A phenylalanine on a helix, close to the open edge of a β-strand, marks this site on an Fe2OG dioxygenase domain-containing protein from flowering plants (Mesangiospermae). All structures and binding outcomes here come from a structure prediction model, and none has been measured.

Target sequence: MQGCVVGRLYKAIDKVKKDTQDFFNLPLEDKKKLKQVDGDMDGYGQAFVVSEDQKLDWADMFFLATNPPYLRKQHIFSQLPQPFRETVELYAAELKILALKIIDFLAKTLNMDEEYIREMFGEGRQSMRMNYYPPCPQPDKVIGLTSHSDAAALTILLQLNQMEGLQIKKDGVWISIRPLPDAFIINIGDILEIVTNGAYRSIEHRAMVNSKKERLSIATFYSTKFDRQIGPAPSIISAKNPAKFRSIGAVDYVRGYFARKYDKKSYLDVMRIENSENPAI

Starting minibinder, 70 residues: MFRRYRLEMMIILDIDGFDDEERERLFENMDELVEDLFEDLVDDDEEVSLRVYFFPFYNGRIIVRRLERR

This is the structural model for those sequences.
């Protein structure tokens, strides 16, 4: 070995952390050149949500469809500052491999059919959301990212710095997730809950802010192609384990998920089959 | 000159509904996951350390486990 050798994943992590920080440090007028437009999630935005509980979203974000390549918005990718485009492409490629390995692991644990999982998730959709949460003088009055579950199958979260903020919900209780340097936090999303017939539950989570330091993260979402039907995998359905979810087209799930901004229930709950269907004797 | 790299993952799983066999398969399959990741995500001749954390939610408590491959 003639010099320092860095593994592909570690190199991708180091580059994406640096280039993401550099992007959010650009002057606002430069970031606005990549601003989201109506009807398109891709680009730079500030997420503001005015809720009846009076909390506001305290975050900037940058969203990119990353894979397959035909989903990439060329007007966004062509304007990324160098070397950020190459950095995003490298990181996305490595996290696609990681996501598929984790999905395979989760499916093997449930004795699910391997070919079914490969057909469902192979060459699936991947996107990234980069989050910047500035320090807030009154952190009790705002939220970084409001409570939700993810519409994807799996989310791989990279925290760029050592600030707490991610919380997950279990049985009505919020649990803080301690950041680890150069570590991924991996959440199950709605699609995997449906496909596994509820065996793996989609994790409700939120991001908090603080008064001392910014917090940065990159969420990478992985899911099926748009042409797939989402429903419980046939290999795990039986008389003892009947289907607990309806089936839906992947496009229709995404549309419904983003259309339900006023509903107090998560969109996933709409997919559940009611157990109130008791047979009359 | 070698540089030791440590990749850590925290996979958040709610396994309250798992029976003992499902939980045992989960922990047994964790070693296989680690091997699969090293095969595909690192170059030959590198030294890496991978720690995988599971924290199943049980009665509102988080259980953390670590795996390491050398």

The binder's first strand pairs with target Phe184 and Ile186, while its helix lies across that phenylalanine, Phe105. Each round makes replacements in the parent sequence, the best binder so far. Three-letter names denote target residues unless marked as the binder's.

Round 1 changes phenylalanine 2 to leucine, leucine 7 to serine and leucine 26 to phenylalanine. In this model, binding appears no better or worse. The serine gives up packing against Leu9 and Phe184, while the ring at 26 keeps Phe105 and Thr109 and adds Tyr200. The binder shifts, and the parent stays.

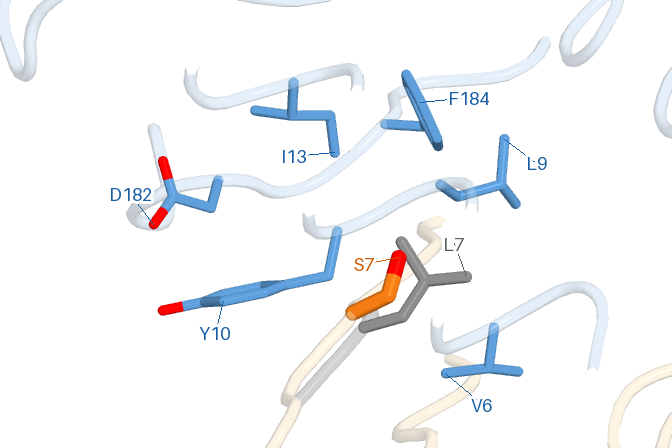
Leucine 7 to serine near Val6, Leu9 and Phe184, with the old side chain gray, the new one orange and target residues blue. Here and below, any dashes link polar atoms that lie close in one sampled model; the text goes by what most predictions agree on, which may be fewer bonds.

Round 2 changes glutamate 8 to alanine, methionine 9 to isoleucine and isoleucine 62 to arginine. Predicted binding is neither stronger nor weaker, so the parent stays. Alanine keeps the backbone hydrogen bond to Phe184, which needs no particular side chain, and adds one to Asp182. Isoleucine 9 retains Ile186 but loses Leu98 and Phe184.

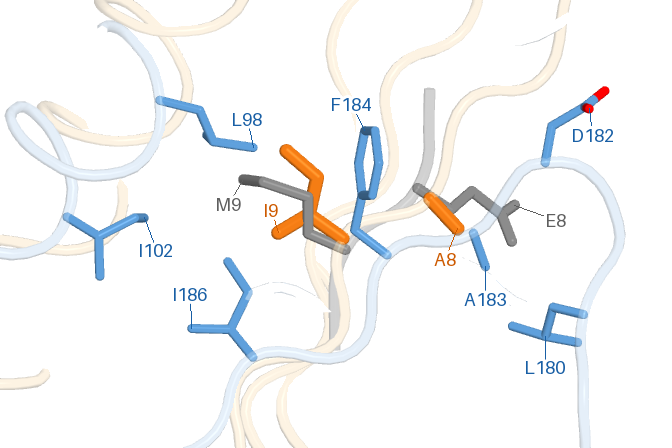
Glutamate 8 to alanine and methionine 9 to isoleucine near Leu98, Phe184 and Ile186.

Round 3 takes glutamate 8 to leucine, aspartate 36 to asparagine and phenylalanine 57 to threonine. Computed binding is unaltered, and so is the parent. Leucine 8 adds Leu180, position 36 only grazes Lys101, and threonine 57 loses Ile168 and Ile175. Gains and losses may cancel.

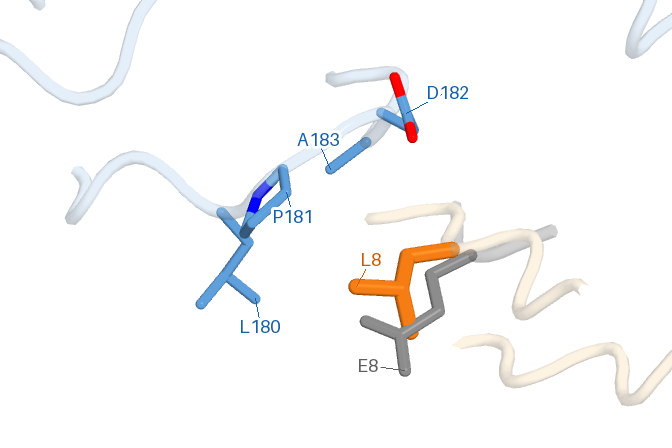
Glutamate 8 to leucine near Leu180 and Ala183.

Round 4 changes isoleucine 11 to valine, arginine 25 to leucine and tyrosine 53 to isoleucine. The predicted outcome is a loss, and the variant is dropped. Valine still meets Ile186, and position 53 has little contact to lose. Leucine cannot make arginine's hydrogen bond to the Thr109 backbone and also loses Asn111, a plausible cost.

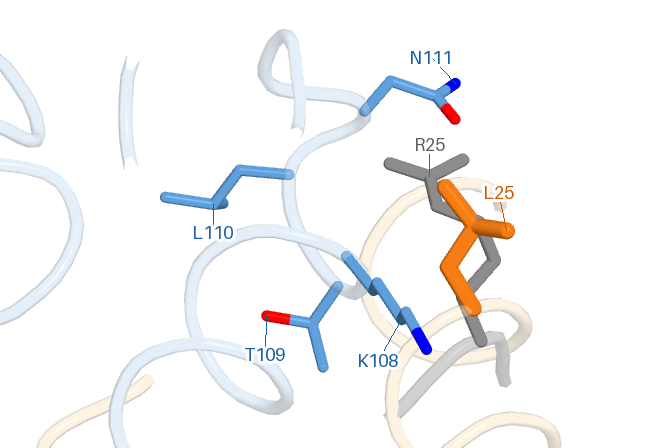
Arginine 25 to leucine near Thr109 and Asn111.

Round 5 changes leucine 7 to lysine, methionine 10 to serine and glutamate 46 to lysine. The model leaves this binder less able to bind, so the parent stays. Serine 10 preserves strand pairing, but lysine 7 trades Leu9 and Phe184 for Val6 and Tyr10. As the binder moves, its Phe18 leaves Leu110. No single cause stands out.

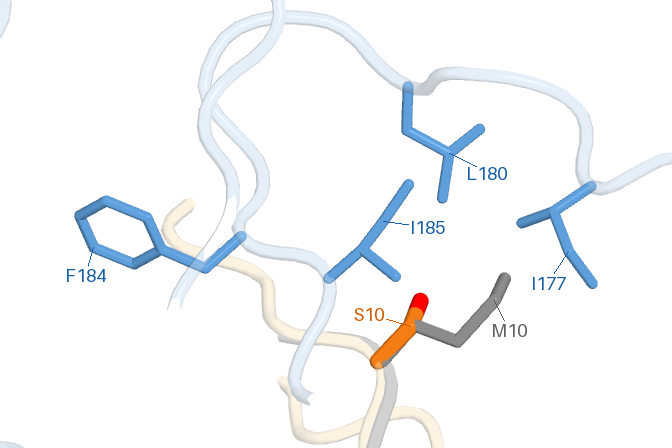
Methionine 10 to serine near Leu180, Phe184 and Ile185.

Round 6 takes methionine 10 to leucine, aspartate 16 to tryptophan and glutamate 32 to glutamine. In this model, binding appears worse, and nothing carries forward. Strand pairing survives, but the binder shifts and salt bridges to Lys170 and Lys108 disappear. Removing acids that face these lysines may contribute.

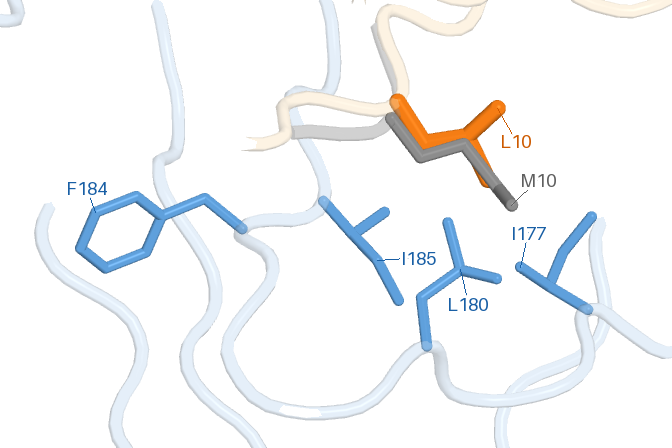
Methionine 10 to leucine near Ile177, Leu180 and Ile185.

Round 7 changes phenylalanine 2 to leucine, methionine 30 to valine and leucine 33 to tyrosine. The predicted interaction is neither stronger nor weaker, and the parent remains. Valine scarcely reaches Phe105, whereas tyrosine covers it and extends to Lys108 and Thr109, perhaps compensating.

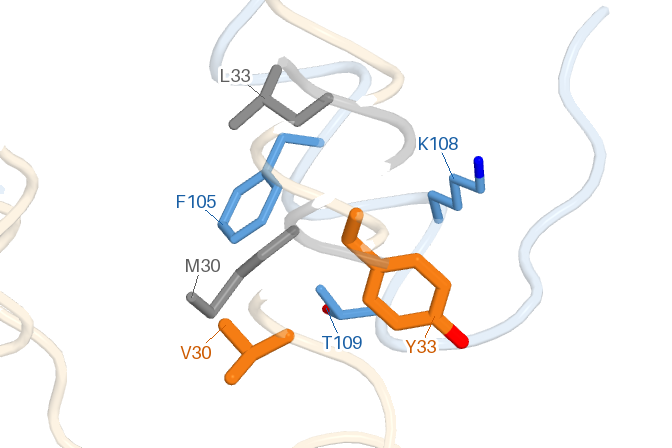
Leucine 33 to tyrosine and methionine 30 to valine near Phe105, Lys108 and Thr109, with the old binder laid onto the new pose.

Round 8 changes leucine 13 to threonine, leucine 26 to tyrosine and aspartate 36 to tyrosine. The result is weaker predicted binding, so the parent stays. Leucine 13 sits against Leu106, Ile188 and Tyr200; the smaller, polar threonine exchanges that hydrophobic packing for a hydrogen bond to the Arg201 backbone. Tyrosine 26 leaves Phe105 and Thr109 for Tyr200. Tyrosine 36 gains Phe105 and a hydrogen bond to Asp104, apparently too little to compensate.

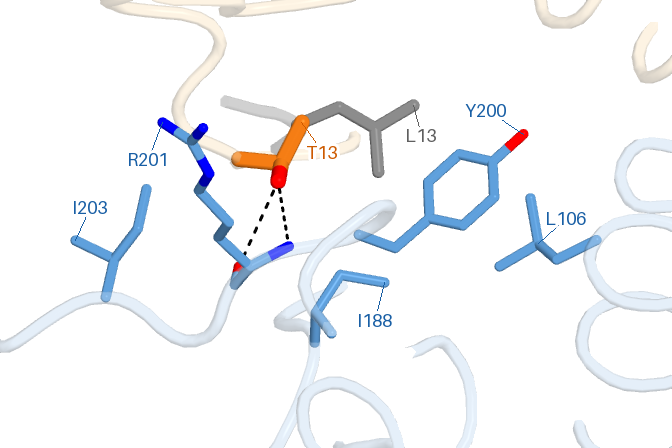
Leucine 13 to threonine near Leu106, Ile188, Tyr200 and Arg201.

Round 9 takes phenylalanine 2 to tyrosine, tyrosine 5 to asparagine and phenylalanine 18 to serine. The computed outcome is a wash, and the parent stays. Position 18 loses Leu110, Ala199 and Tyr200, and position 5 loses Tyr10. In the shifted complex, however, tyrosine 2 reaches Leu180 and Pro181, and binder Arg4 forms salt bridges with target Asp14 and Asp182, possibly offsetting this.

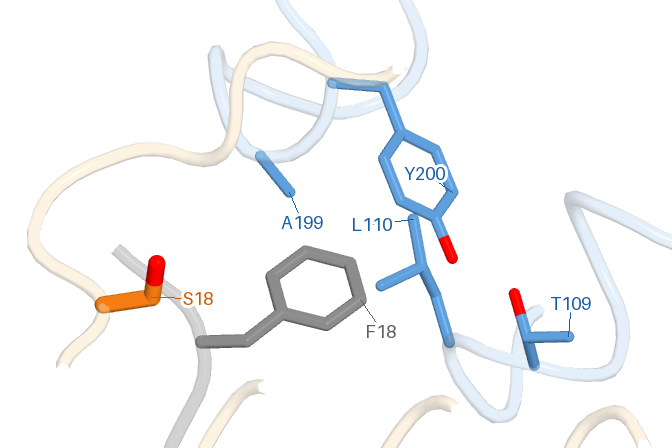
Phenylalanine 18 to serine near Leu110, Ala199 and Tyr200.

Round 10 changes arginine 6 to glutamate, glutamate 8 to serine and valine 64 to glutamate. The variant is predicted to be better able to bind, and all three carry forward. Position 6 gains a hydrogen bond to Tyr10 through its backbone, and serine 8 adds backbone pairing with Asp182. Position 64 stays clear of the target. Alanine 8 makes the same pairing without a net gain, so that bond alone is an incomplete explanation.

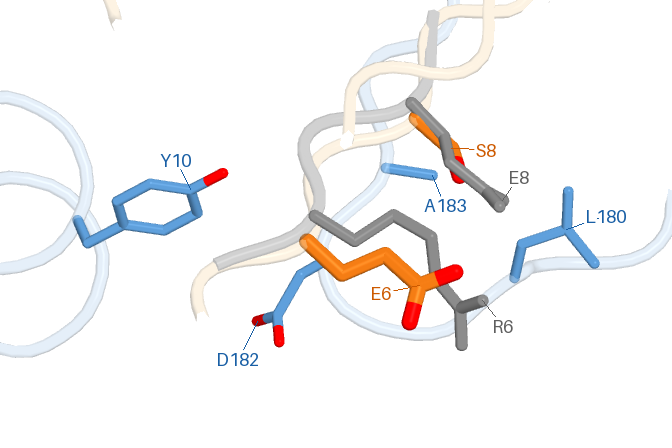
Glutamate 8 to serine and arginine 6 to glutamate near Tyr10, Asp182 and Ala183.

Round 11 changes leucine 7 to methionine, aspartate 14 to asparagine and leucine 26 to aspartate. In this model, binding appears far worse, and the new parent stays. Methionine keeps its predecessor's contacts, but asparagine reduces the Lys170 salt bridge to a hydrogen bond. Aspartate 26 abandons Phe105 and Thr109, and the binder moves. A charge probably suits that largely nonpolar patch poorly.

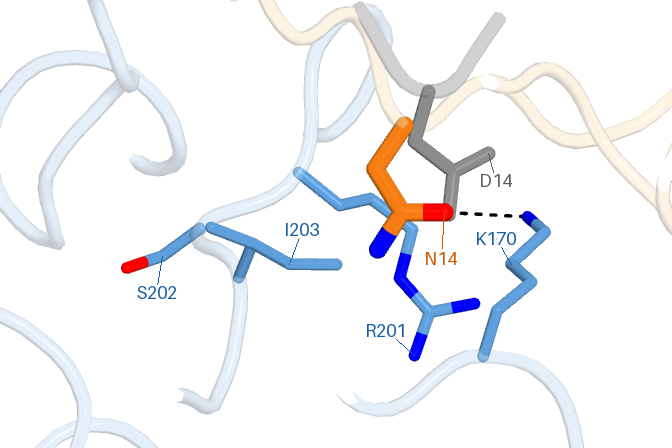
Aspartate 14 to asparagine near Lys170, Arg201 and Ile203.

Round 12 takes leucine 7 to tyrosine, aspartate 14 to glutamate and leucine 37 to glutamate. Predicted binding is neither stronger nor weaker, so the parent remains. Tyrosine trades Phe184 for Leu9. Glutamate 14 switches its salt bridge from Lys170 to Arg201, suggesting either partner may serve. Glutamate 37 leaves Leu98 and Lys101 and pairs with Lys108, though near the like charge of Asp104.

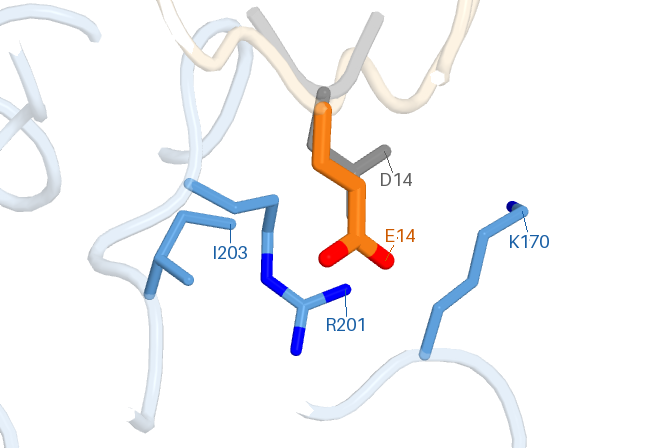
Aspartate 14 to glutamate near Lys170 and Arg201.

Round 13 changes leucine 26 to tyrosine, asparagine 29 to aspartate and glutamate 46 to tryptophan. This produces much weaker computed binding and is discarded. Aspartate loses asparagine's contact with Phe105 and its hydrogen bond to Thr109. Tyrosine 26 again leaves Phe105, and tryptophan trades Val6 for Cys4. The end of the target helix presents backbone carbonyls, which probably disfavor a nearby acid.

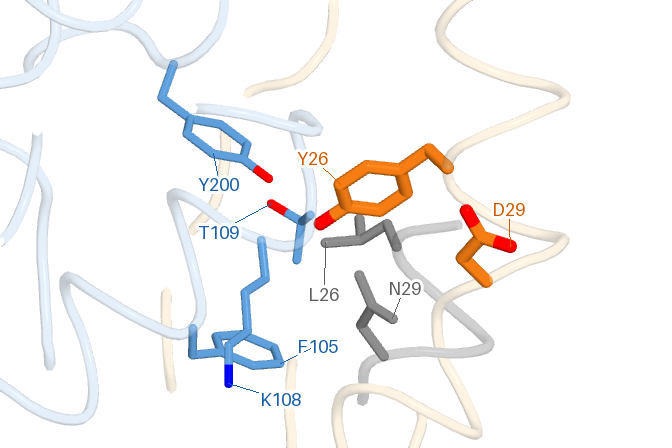
Leucine 26 to tyrosine and asparagine 29 to aspartate near Phe105, Thr109 and Tyr200.

Round 14 changes tyrosine 5 to glycine, glutamate 22 to glutamine and asparagine 29 to arginine. The predicted outcome is a gain, and this becomes the parent sequence. Positions 5 and 22 shed contacts, while arginine rests on Thr109 and hydrogen-bonds to Asn111 and the Lys108 backbone. A long, positive donor should suit this helix end, although binder Arg25 loses its own bond there and no replacement is tested alone.

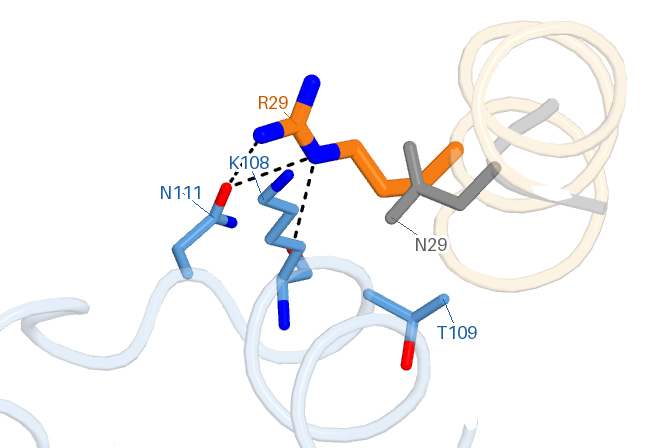
Asparagine 29 to arginine near Lys108, Thr109 and Asn111, with the old binder laid onto the new pose.

Round 15 takes leucine 7 to methionine, methionine 10 to isoleucine and leucine 13 to lysine. The model leaves this binder far less able to bind, so the parent stays. Methionine 7 moves toward Leu9 and Tyr10, and isoleucine keeps position 10's contacts. Lysine loses Leu106 and Ile188, bonding instead to the Ala199 backbone as the binder shifts. The hydrophobic pocket probably rejects its charge.

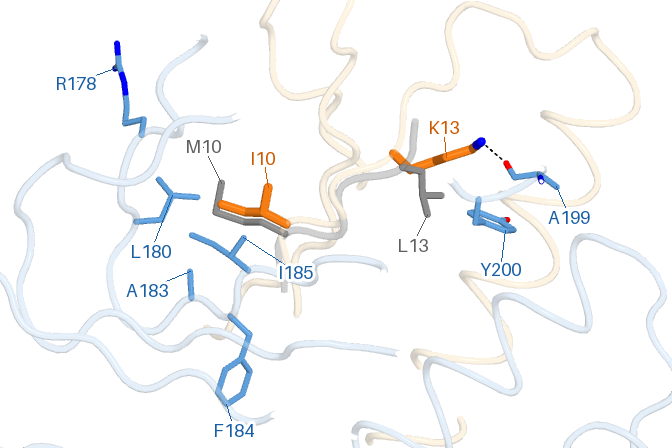
Methionine 10 to isoleucine and leucine 13 to lysine near Ile185, Ala199 and Tyr200.

Round 16 changes arginine 4 to lysine, methionine 10 to leucine and isoleucine 62 to glutamine. In this model, binding appears worse, and the parent remains. Positions 4 and 62 have little or no target contact. Leucine keeps strand pairing and Ile185 but loses Leu180, and the binder shifts. That points toward position 10, though contacts only partly explain it.

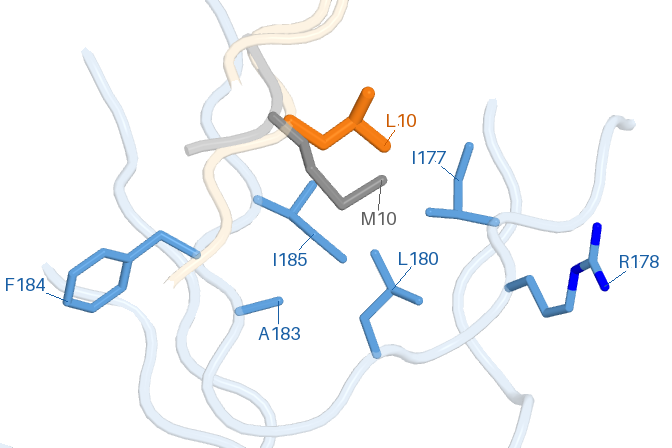
Methionine 10 to leucine near Leu180 and Ile185.

Round 17 changes leucine 13 to valine, leucine 33 to phenylalanine and leucine 50 to aspartate. The predicted interaction is weaker, and the parent stays. Valine retains Tyr200 but seems too short for Leu106 and Ile188. In the shifted complex, phenylalanine 33 trades Lys108 and Thr109 for Lys101 and Ile102, and aspartate 50 loses Val6.

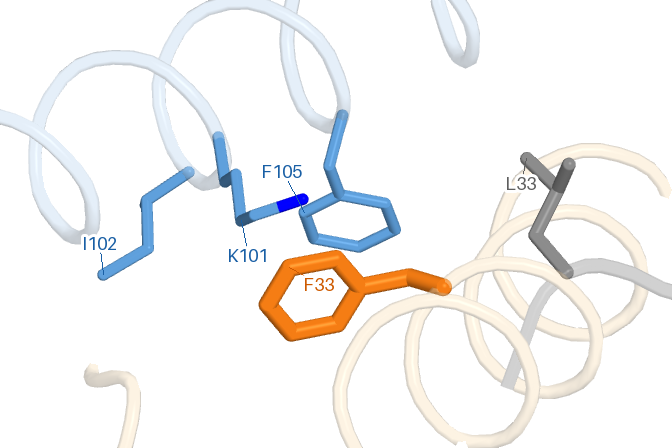
Leucine 33 to phenylalanine near Lys101, Ile102 and Phe105, with the old binder laid onto the new pose.

The best design overall combines the replacements of rounds 10 and 14. It is predicted to bind better than the starting binder, with a confidently modelled interface.

Final sequence: MFRRGELSMMIILDIDGFDDEQRERLFERMDELVEDLFEDLVDDDEEVSLRVYFFPFYNGRIIERRLERR

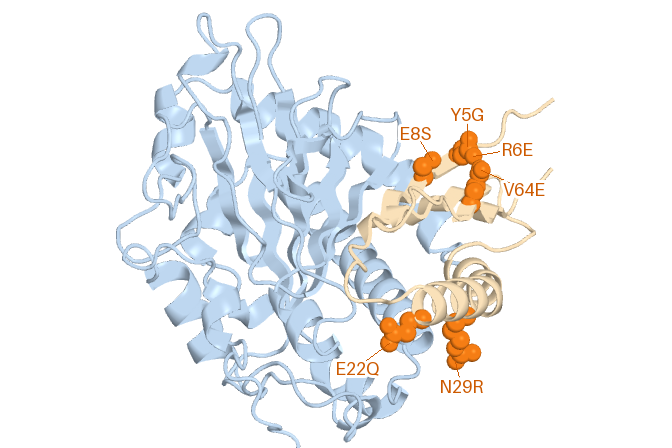
The whole final complex, with the target pale blue, the binder pale orange and side chains that differ from the start as orange spheres.

The predictions favor a binder strand whose positions 8, 10 and 12 pair with the target backbone from Asp182 to Ile186. They favor leucine at 13, against Leu106, Ile188 and Tyr200, and methionine at 10, beside Leu180 and Ile185. Every variant replacing either fares worse, though always alongside other changes. Position 8 is more tolerant, and an acid at 14 suits Lys170 or Arg201.

On the binder's helix, the model favors hydrophobic side chains at 30, 33 and 37 over Phe105, leucine or phenylalanine at 26, and arginine at 29, donating hydrogen bonds to the Lys108 backbone and Asn111. It suggests avoiding short or charged residues at 13, tyrosine or aspartate at 26, aspartate at 29, and loss of the acids facing Lys170.